The binder covers a patch of the target built from neighboring β-strands, where lysines sit among greasy side chains. Loops border it, as do two helical stretches: one offers an acid and a methionine, the other is rich in lysine. The target is a cyclic nucleotide-binding domain-containing protein from an unclassified Elusimicrobiota bacterium, and the binder is a small helical protein of 89 residues. All structures and binding outcomes here were computed by a model, not measured in a lab.

Target sequence: MVYDKTPDELSWLLNFFMKVDMFSALSPEELYEVVRHIRKTNYRKDDRIVEQGTAGDSFFIISKGTAKAILKKDHKTVELGVLGPDQFFGEMALILDQPRSATVMAAEDLECFVLLKTDFQLLVSKNPVFAKIVQTASKERSSKINKKN

Starting binder: MTKEEFVDQQIQEMLDLAKKKGMNSIELLAEIAEILIDLLEFFRDGEYDSLEEAKEDYEENAEPELKELLDGHFENILEAIEEELAAQQ

In silico complex, binder last:
Amino acid sequence: MVYDKTPDELSWLLNFFMKVDMFSALSPEELYEVVRHIRKTNYRKDDRIVEQGTAGDSFFIISKGTAKAILKKDHKTVELGVLGPDQFFGEMALILDQPRSATVMAAEDLECFVLLKTDFQLLVSKNPVFAKIVQTASKERSSKINKKN
Amino acid sequence: MTKEEFVDQQIQEMLDLAKKKGMNSIELLAEIAEILIDLLEFFRDGEYDSLEEAKEDYEENAEPELKELLDGHFENILEAIEEELAAQQ
């Protein structure tokens, strides 16, 4: 399961995770464990990274390029926003078992770092700190909206 | 402007407001958009006799967390829709 990250990639990822509230309580050693499971995936313009209504199985971090989030409901199409470097989507796959709320597609060539739900669940099974992260994030999501994100 | 065009504009303005308040989660923005689309259906399909009736139904049924998040902007949207509907008579 090891993706050999360059020093720049490792530094970038560690800095990213220190800024995300969900992961902010992790020690450096615990953050490194998350980063060890990160994969890298490239997309071309118009590729669908996630599709509305499908099961969530991955969390995505954009390192290069931009993506567009779209909601379809009752014959309307609503553009929710454009995501760029240092932004992320799909974190609910790590927290809850719910369908994707929107379609996210590449607006240009896109590079993402990806954390699989199954890999994160292995971390949860080994170390209760990760289980606590899920529990805390789930509670905050269900009781009120996180202003920092 | 048509009813549809007016409400599309309100949806986009509310999403832009949410983003300015730091609400950048795609799941949260999708939830906001779904509520606004449901509001459009109330007026497009004539399911209510008045805006006041639609407002009361929303206040009775909408999630408390979402009402708090919108910080009264929902009422402003309802007023804008009412003004636009009146102008189209």
């Amino acid at each position: 399961m090891v993706y050999d990250k360059t020093p720049d990639e490792l530094s970038w990822l560690l800095n990213f995770f220190m800024k995300v509230d969900m992961f902010s309580a992790l020690s450096p050693e615990e953050l490194y464990e998350v980063v060890r499971h990160i994969r890298k995936t490239n997309y071309r313009k118009d590729d669908r990274i996630v599709e509305q209504g499908t099961a969530g199985d991955s969390f995505f971090i954009i390192s290069k390029g931009t993506a567009k989030a779209i909601l379809k409901k009752d014959h309307k199409t609503v553009e929710l926003g454009v995501l760029g470097p240092d932004q992320f989507f799909g974190e609910m796959a790590l927290i809850l078992d719910q369908p994707r709320s929107a379609t996210v597609m590449a607006a240009e060539d896109l590079e993402c770092f990806v954390l699989l739900k199954t890999d994160f669940q292995l971390l949860v099974s080994k170390n209760p700190v990760f289980a606590k992260i899920v529990q805390t994030a789930s509670k905050e999501r269900s009781s009120k909206i996180n202003k920092k994100n | 402007m048509t009813k549809e065009e007016f409400v599309d504009q309100q949806i986009q303005e509310m999403l832009d407001l949410a983003k300015k308040k730091g609400m950048n989660s795609i799941e949260l923005l999708a939830e906001i958009a779904e509520i606004l689309i449901d509001l459009l259906e109330f007026f497009r399909d004539g399911e209510y006799d008045s805006l006041e009736e639609a407002k009361e139904d929303y206040e009775e049924n909408a999630e408390p967390e979402l009402k708090e998040l919108l910080d009264g902007h929902f009422e402003n949207i309802l007023e804008a829709i009412e003004e636009e509907l009146a102008a189209q008579q």

In the starting design, binder helix 2 did most of the work. Its I26, L29 and I37 lay against the target's strands, A30 sat by S101, and D38 paired with K73. From helix 1, E4 and D8 formed salt bridges with the target's K76, and K19 hydrogen-bonded to the backbone of L80. L28 and L69 reached I145 on the target's lysine-rich helix.

## Trial 1: E63→S

E63→S matched the starting design in predicted binding, so the start remained the best design so far. Binder residue 63 is in the loop before helix 4. The glutamate had no lasting contact, whereas the serine rested against the target's K144, as did the binder's E31. Meanwhile L28 let go of I145. These small shifts may have cancelled out.

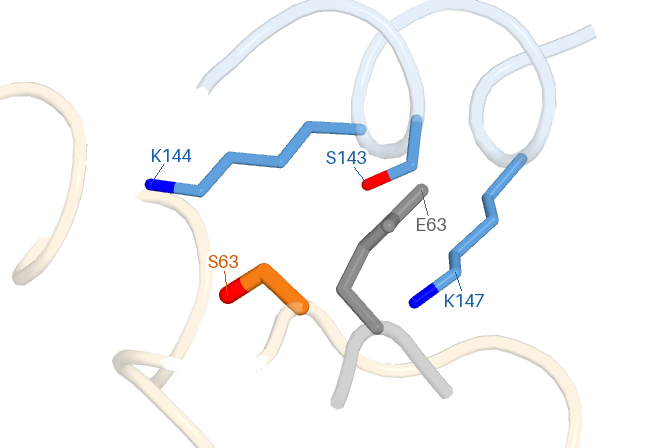
E63→S near target residues S143, K144 and K147, with the old side chain in gray, the new one in orange and the target in blue; the old binder is laid onto the new pose. Throughout, dashed lines are the polar contacts of just the one model drawn; the discussion ignores those that don't recur across predictions.

## Trial 2: L28→I, L29→R, A30→N

With L28→I, L29→R and A30→N, the binder was expected to bind far less tightly, and the start stayed in front. These neighbors on helix 2 had touched I145, L80 and S101 of the target, in that order. The model found no clear pose for the new trio. Arginine puts a charge where leucine had met greasy L80, and asparagine is bulkier than alanine; either could have hurt.

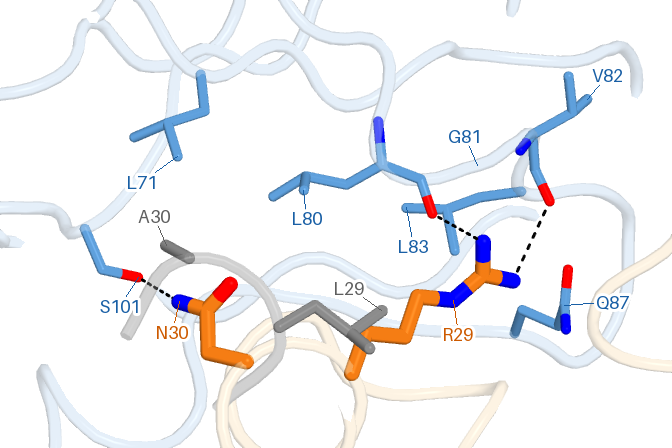
A30→N and L29→R, with target residues including L80, L83 and S101.

## Trial 3: L15→F, E41→D, L69→Y

Introducing L15→F, E41→D and L69→Y gave a predicted decline in binding, and the start was kept. On helix 1, F15 settled against the target's L80, which L15 had only grazed. But the binder shifted, L29 lost its own hold on L80, and Y69 on helix 4 merely brushed I145, where L69 had sat firmly. D41 was still an acid near the target's D74. The new aromatic contact probably didn't repay those losses.

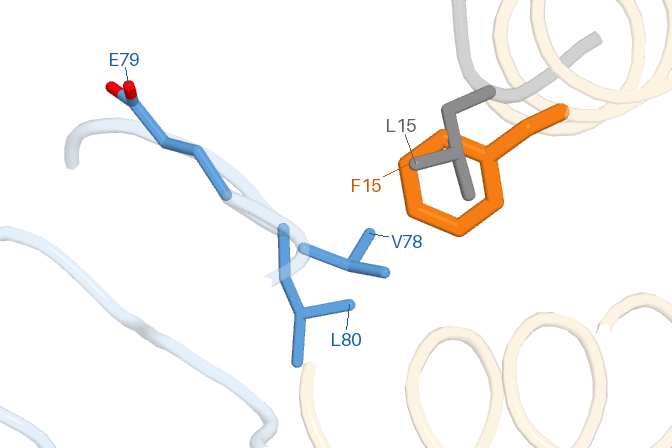
L15→F beside target residues V78, E79 and L80.

## Trial 4: E4→L, E27→V, L29→A

The set E4→L, E27→V and L29→A fell far below the best design so far in predicted binding, so the start carried on. E4 had a salt bridge with the target's K76, which leucine cannot form. E27 had touched M92 and S101, despite lying near the like-charged E91. Alanine at 29 offers much less greasy surface to L80 than leucine. The new pose was unreliable, and the trial cannot say which loss mattered most.

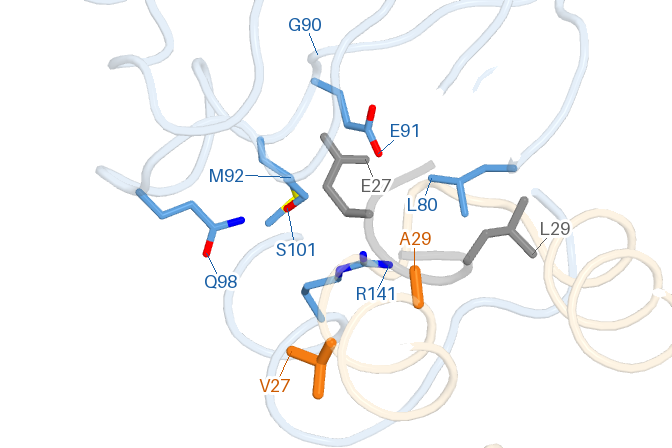
E27→V and L29→A near target residues including L80, E91, M92 and S101, with the variant laid onto the earlier design's pose.

## Trial 5: Q12→L, N24→E, L40→V

With Q12→L, N24→E and L40→V, the binder was predicted to bind far less tightly, and the start held its place. Q12, on helix 1, had only skimmed the target's E79. N24, in the loop before helix 2, and L40, on that helix, had no steady contact at all. The model could not place the variant with confidence, and the old contacts don't explain so large a drop.

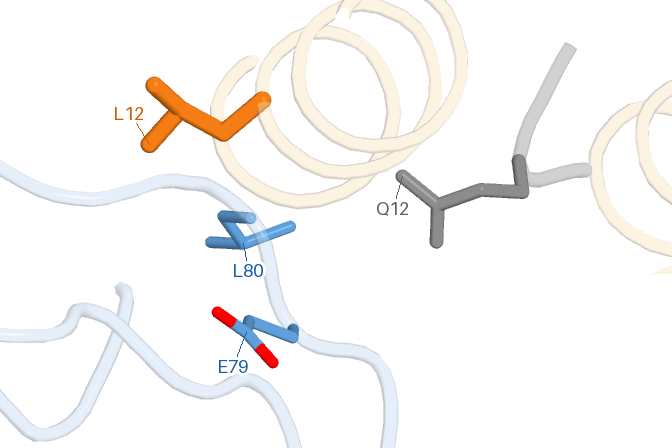
Q12→L near target residues E79 and L80, with the variant laid onto the earlier design's pose.

## Trial 6: E4→Q, I37→F, L40→I

Introducing E4→Q, I37→F and L40→I brought a large predicted loss of binding, leaving the start as the best design so far. Glutamine is neutral, so it cannot keep E4's salt bridge with the target's K76. I37 had lain along K73 and K76, and phenylalanine is a larger, flat replacement. L40 had no steady target contact. No trustworthy pose emerged, so the blame can't be divided.

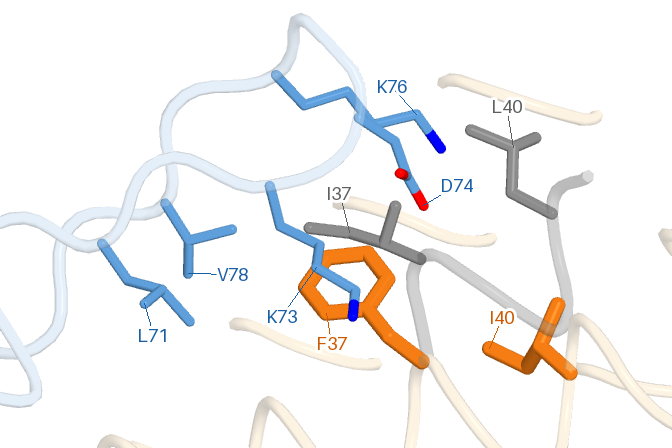
I37→F and L40→I, with target residues including K73, K76 and V78.

## Trial 7: N24→Y, I37→Q, E65→T

N24→Y, I37→Q and E65→T together underperformed the best design so far in the model's prediction, and the start was retained. At 37, polar glutamine replaced the greasy side chain that had rested on the target's K73 and K76. On helix 4, threonine replaced a glutamate that had touched S143. N24 had made no steady contact. Losing greasy surface at 37 is a plausible cause, but the pose was too uncertain to confirm it.

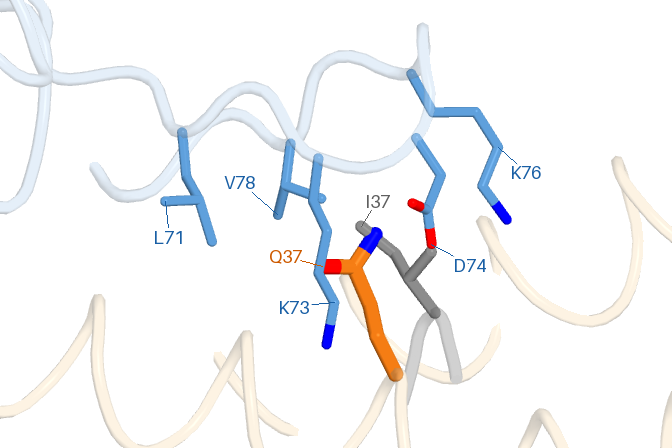
I37→Q, with target residues including L71, K73 and K76.

## Trial 8: G22→N, A30→K, L40→I

With G22→N, A30→K and L40→I, the binder was expected to bind much less tightly, and the start stayed on. Neither G22 nor L40 had a steady target contact, while A30 sat against S101. Lysine is far longer than alanine and carries a charge, so it may not have fitted there. Again the model gave no dependable pose.

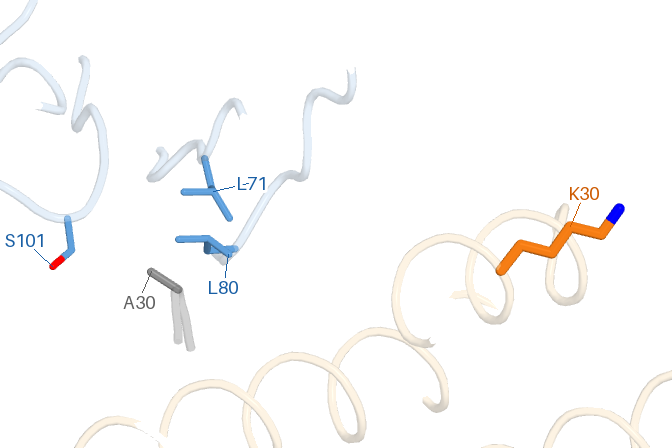
A30→K near target residues L71, L80 and S101, with the variant laid onto the earlier design's pose.

## Trial 9: V7→I, E27→D, E63→S

Introducing V7→I, E27→D and E63→S gave a predicted improvement in binding, and this set became the best design so far. D27 kept its contact with the target's M92 and hydrogen-bonded to S101, though it still lay near the like-charged E91. I7 lightly met K76, and S63 grazed S143 and K144. The binder shifted: I11 moved from V78 to K76, I26 added L80, E41 reached K76, and L28 lost I145. E63→S alone had made no difference, so the gain probably needed at least one of the other changes.

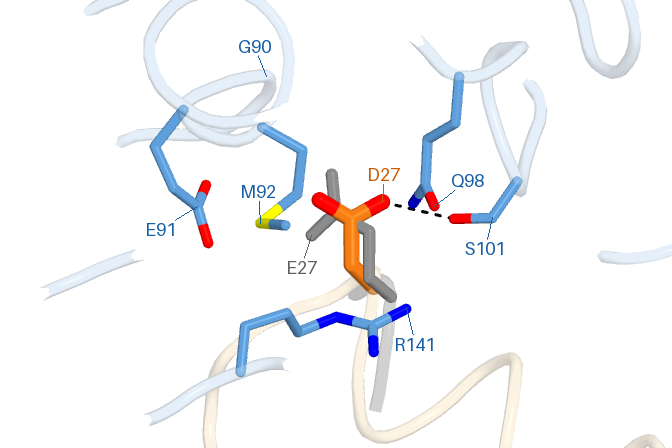
E27→D near target residues including E91, M92 and S101.

## Trial 10: M23→F, I26→T, A30→Y

M23→F, I26→T and A30→Y ranked far below the best design so far in predicted binding, so the trial 9 design stood. I26 had nestled against the target's A69, L80 and L83, a greasy cluster that suits isoleucine better than the smaller, more polar threonine. Tyrosine is also much bulkier than the alanine beside S101. M23 had no steady contact. The pose was unclear, and the effects can't be separated.

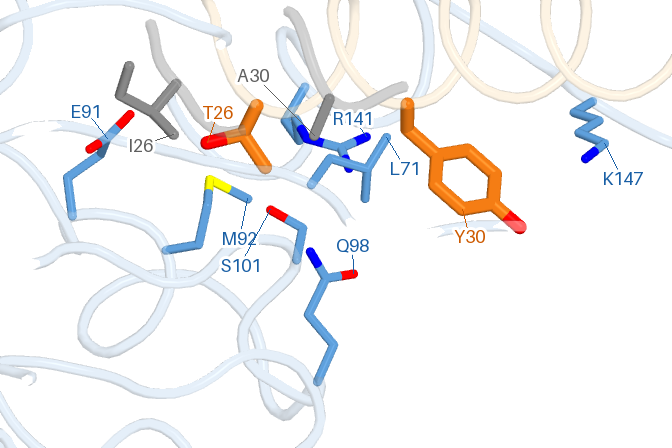
I26→T and A30→Y near target residues including M92, S101 and K147, with the variant laid onto the earlier design's pose.

## Trial 11: I37→M

With I37→M, the binder was predicted to bind less tightly, and the trial 9 design was kept. M37 actually touched more of the target, adding L71 and V78 to K73 and K76, and L15 gained L80. But I11 lost K76, I26 lost L80 and E34 lost K73. Methionine's longer, more flexible chain may have won local contact at its neighbors' expense.

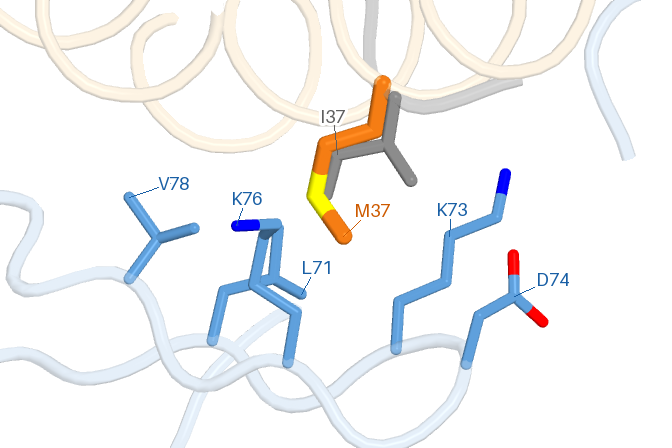
I37→M, with target residues including L71, K73, K76 and V78.

## Trial 12: I11→V

Introducing I11→V produced no real shift in predicted binding, so the trial 9 design continued. Valine, slightly smaller, gave up the contact with the target's K76 and just brushed V78. L15 picked up L80, while I26 lost L80 and E41 lost K76. Valine is still greasy, which may be why the change was tolerated.

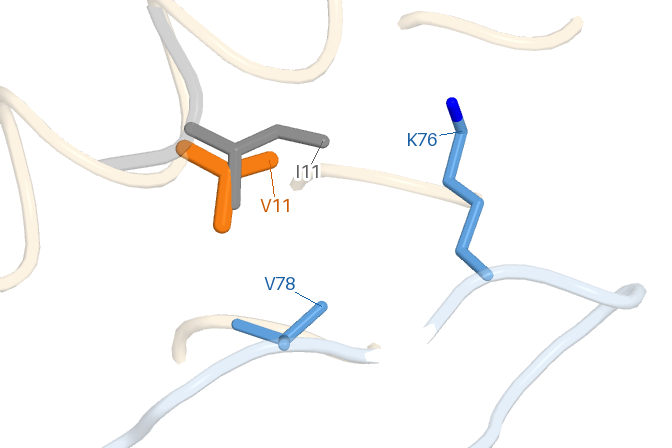
I11→V beside target residues K76 and V78.

## Trial 13: E65→A

E65→A matched the best design so far in predicted binding, and the trial 9 design remained in place. The glutamate on helix 4 had only skimmed the target's K144, and alanine made no steady contact. Elsewhere, D27's side chain gained a hydrogen bond to the backbone of M92. So faint a contact at 65 was probably worth little.

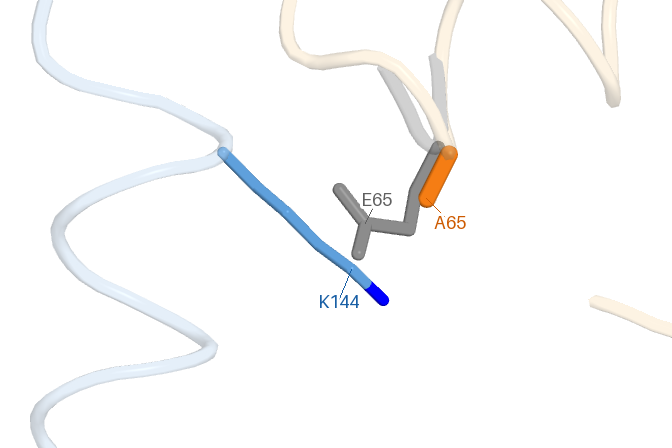
E65→A near target residue K144, with the old binder laid onto the new pose.

## Trial 14: E65→W

With E65→W, the binder was expected to bind more tightly, and this became the best design so far. Tryptophan lay across the target's K144 and I145, and L28 regained its contact with I145. Its broad aromatic surface likely suits both the greasy isoleucine and the lysine. As the only change, it can take the credit here.

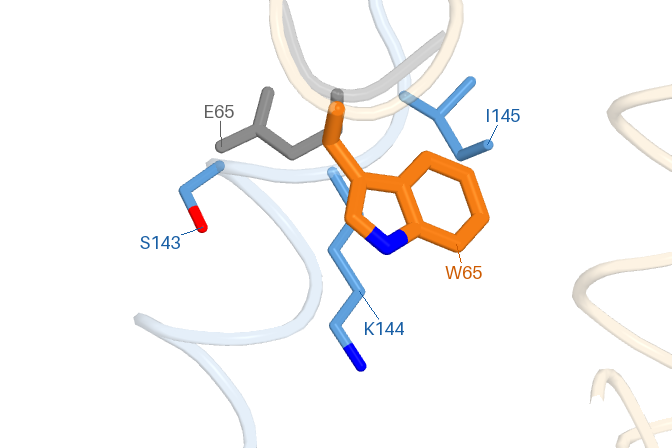
E65→W beside target residues S143, K144 and I145.

## Trial 15: K19→A, E34→D, A62→G

Introducing K19→A, E34→D and A62→G led to a large predicted drop in binding, and the trial 14 design was retained. Alanine cannot replace the hydrogen bond from K19's side chain to the backbone of the target's L80, a likely part of the cost. Q12 also lost its hydrogen bond to the backbone of E79. D34 formed a salt bridge with K73 but no longer reached L71. Position 62 had no steady contact either way.

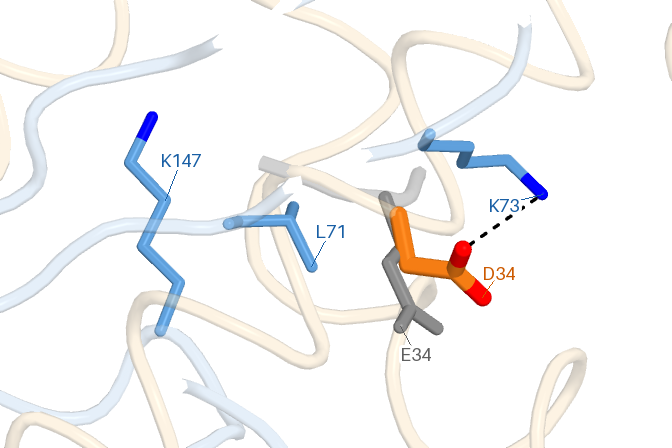
E34→D near target residues L71, K73 and K147.

## Trial 16: E4→Y, A30→M, I37→Q

E4→Y, A30→M and I37→Q fell far short of the best design so far in predicted binding, so the trial 14 design stayed. In that design E4 only grazed the target's K76, A30 sat by S101, and I37 lay on K73 and K76. Methionine is much longer than alanine, and glutamine is more polar than isoleucine. Either might have disturbed helix 2, but the model offered no firm pose to judge by.

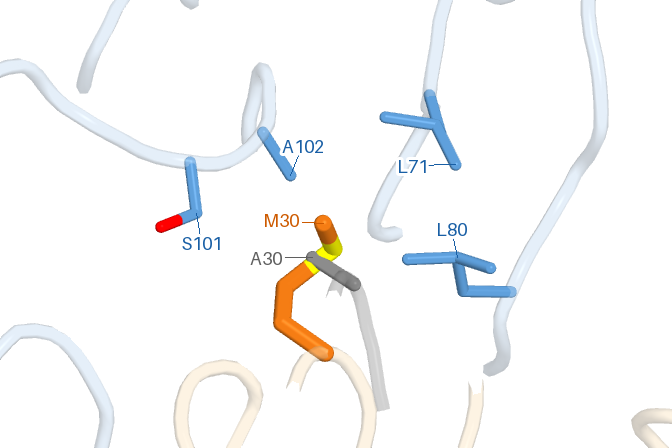
A30→M, with target residues L71, L80, S101 and A102.

## Trial 17: N24→D, W65→E, H73→V

With N24→D, W65→E and H73→V, the binder was predicted to bind more tightly, and this became the best design so far. E65 gave up tryptophan's contacts with the target's K144 and I145, and neither D24 nor V73 had a steady contact. Elsewhere I7 gained K76, L29 gained L80 and L66 gained I145. Against that, S25 lost a hydrogen bond to E91, I26 lost L80 and I37 lost K76. The contacts don't clearly explain the gain, nor which change earned it.

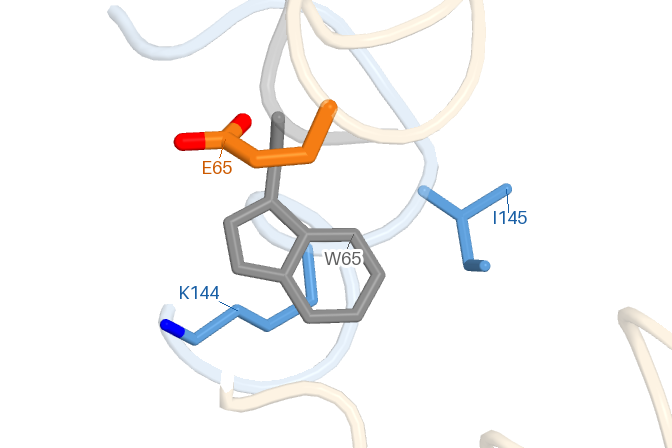
W65→E near target residues K144 and I145.

## The final design

The trial 17 design finished as the overall best, with predicted binding far better than the start's. It differs from the start by V7→I, N24→D, E27→D, E63→S and H73→V; position 65 is glutamate again.

Final binder: MTKEEFIDQQIQEMLDLAKKKGMDSIDLLAEIAEILIDLLEFFRDGEYDSLEEAKEDYEENASPELKELLDGVFENILEAIEEELAAQQ

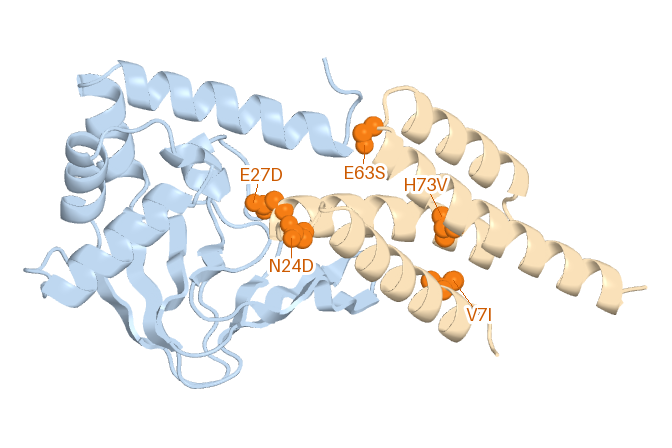
The whole final complex, with the target in pale blue, the binder in pale orange and the side chains that differ from the start as orange spheres.

## What this target wants from a binder

The predictions favor a greasy helix 2 against the target's strands. Keep isoleucine at 37: methionine alone was predicted to weaken binding, and sets with phenylalanine or glutamine also did worse. Leucine at 29, facing L80, and isoleucine at 26, facing A69 and L83, look similarly valuable, though their replacements were tried only in sets.

Keep position 30 small. Asparagine, lysine, tyrosine and methionine each appeared in a set that fared far worse, so bulk beside S101 is best avoided, even if no trial isolated it.

Around the target's K73 and K76, acids make sense. D8 and D38 form salt bridges there in the final model, as does E4, and every set that replaced E4 did far worse. K19 seems worth keeping for its bond to the backbone of L80. Acids near D74 or E91 face like charge, yet aspartate at 27 belonged to an improved set, perhaps helped by its hydrogen bond to S101.

Some positions are more forgiving. Valine can stand in for I11, and serine suits position 63, where it hydrogen-bonds to the backbone of K144 in the final model. Position 65 accepted alanine and gained from tryptophan, but the best design has glutamate there, so an aromatic is an option, not a need. Finally, residues without target contacts still deserve care: sets that changed L40 did far worse, for reasons the contacts don't show.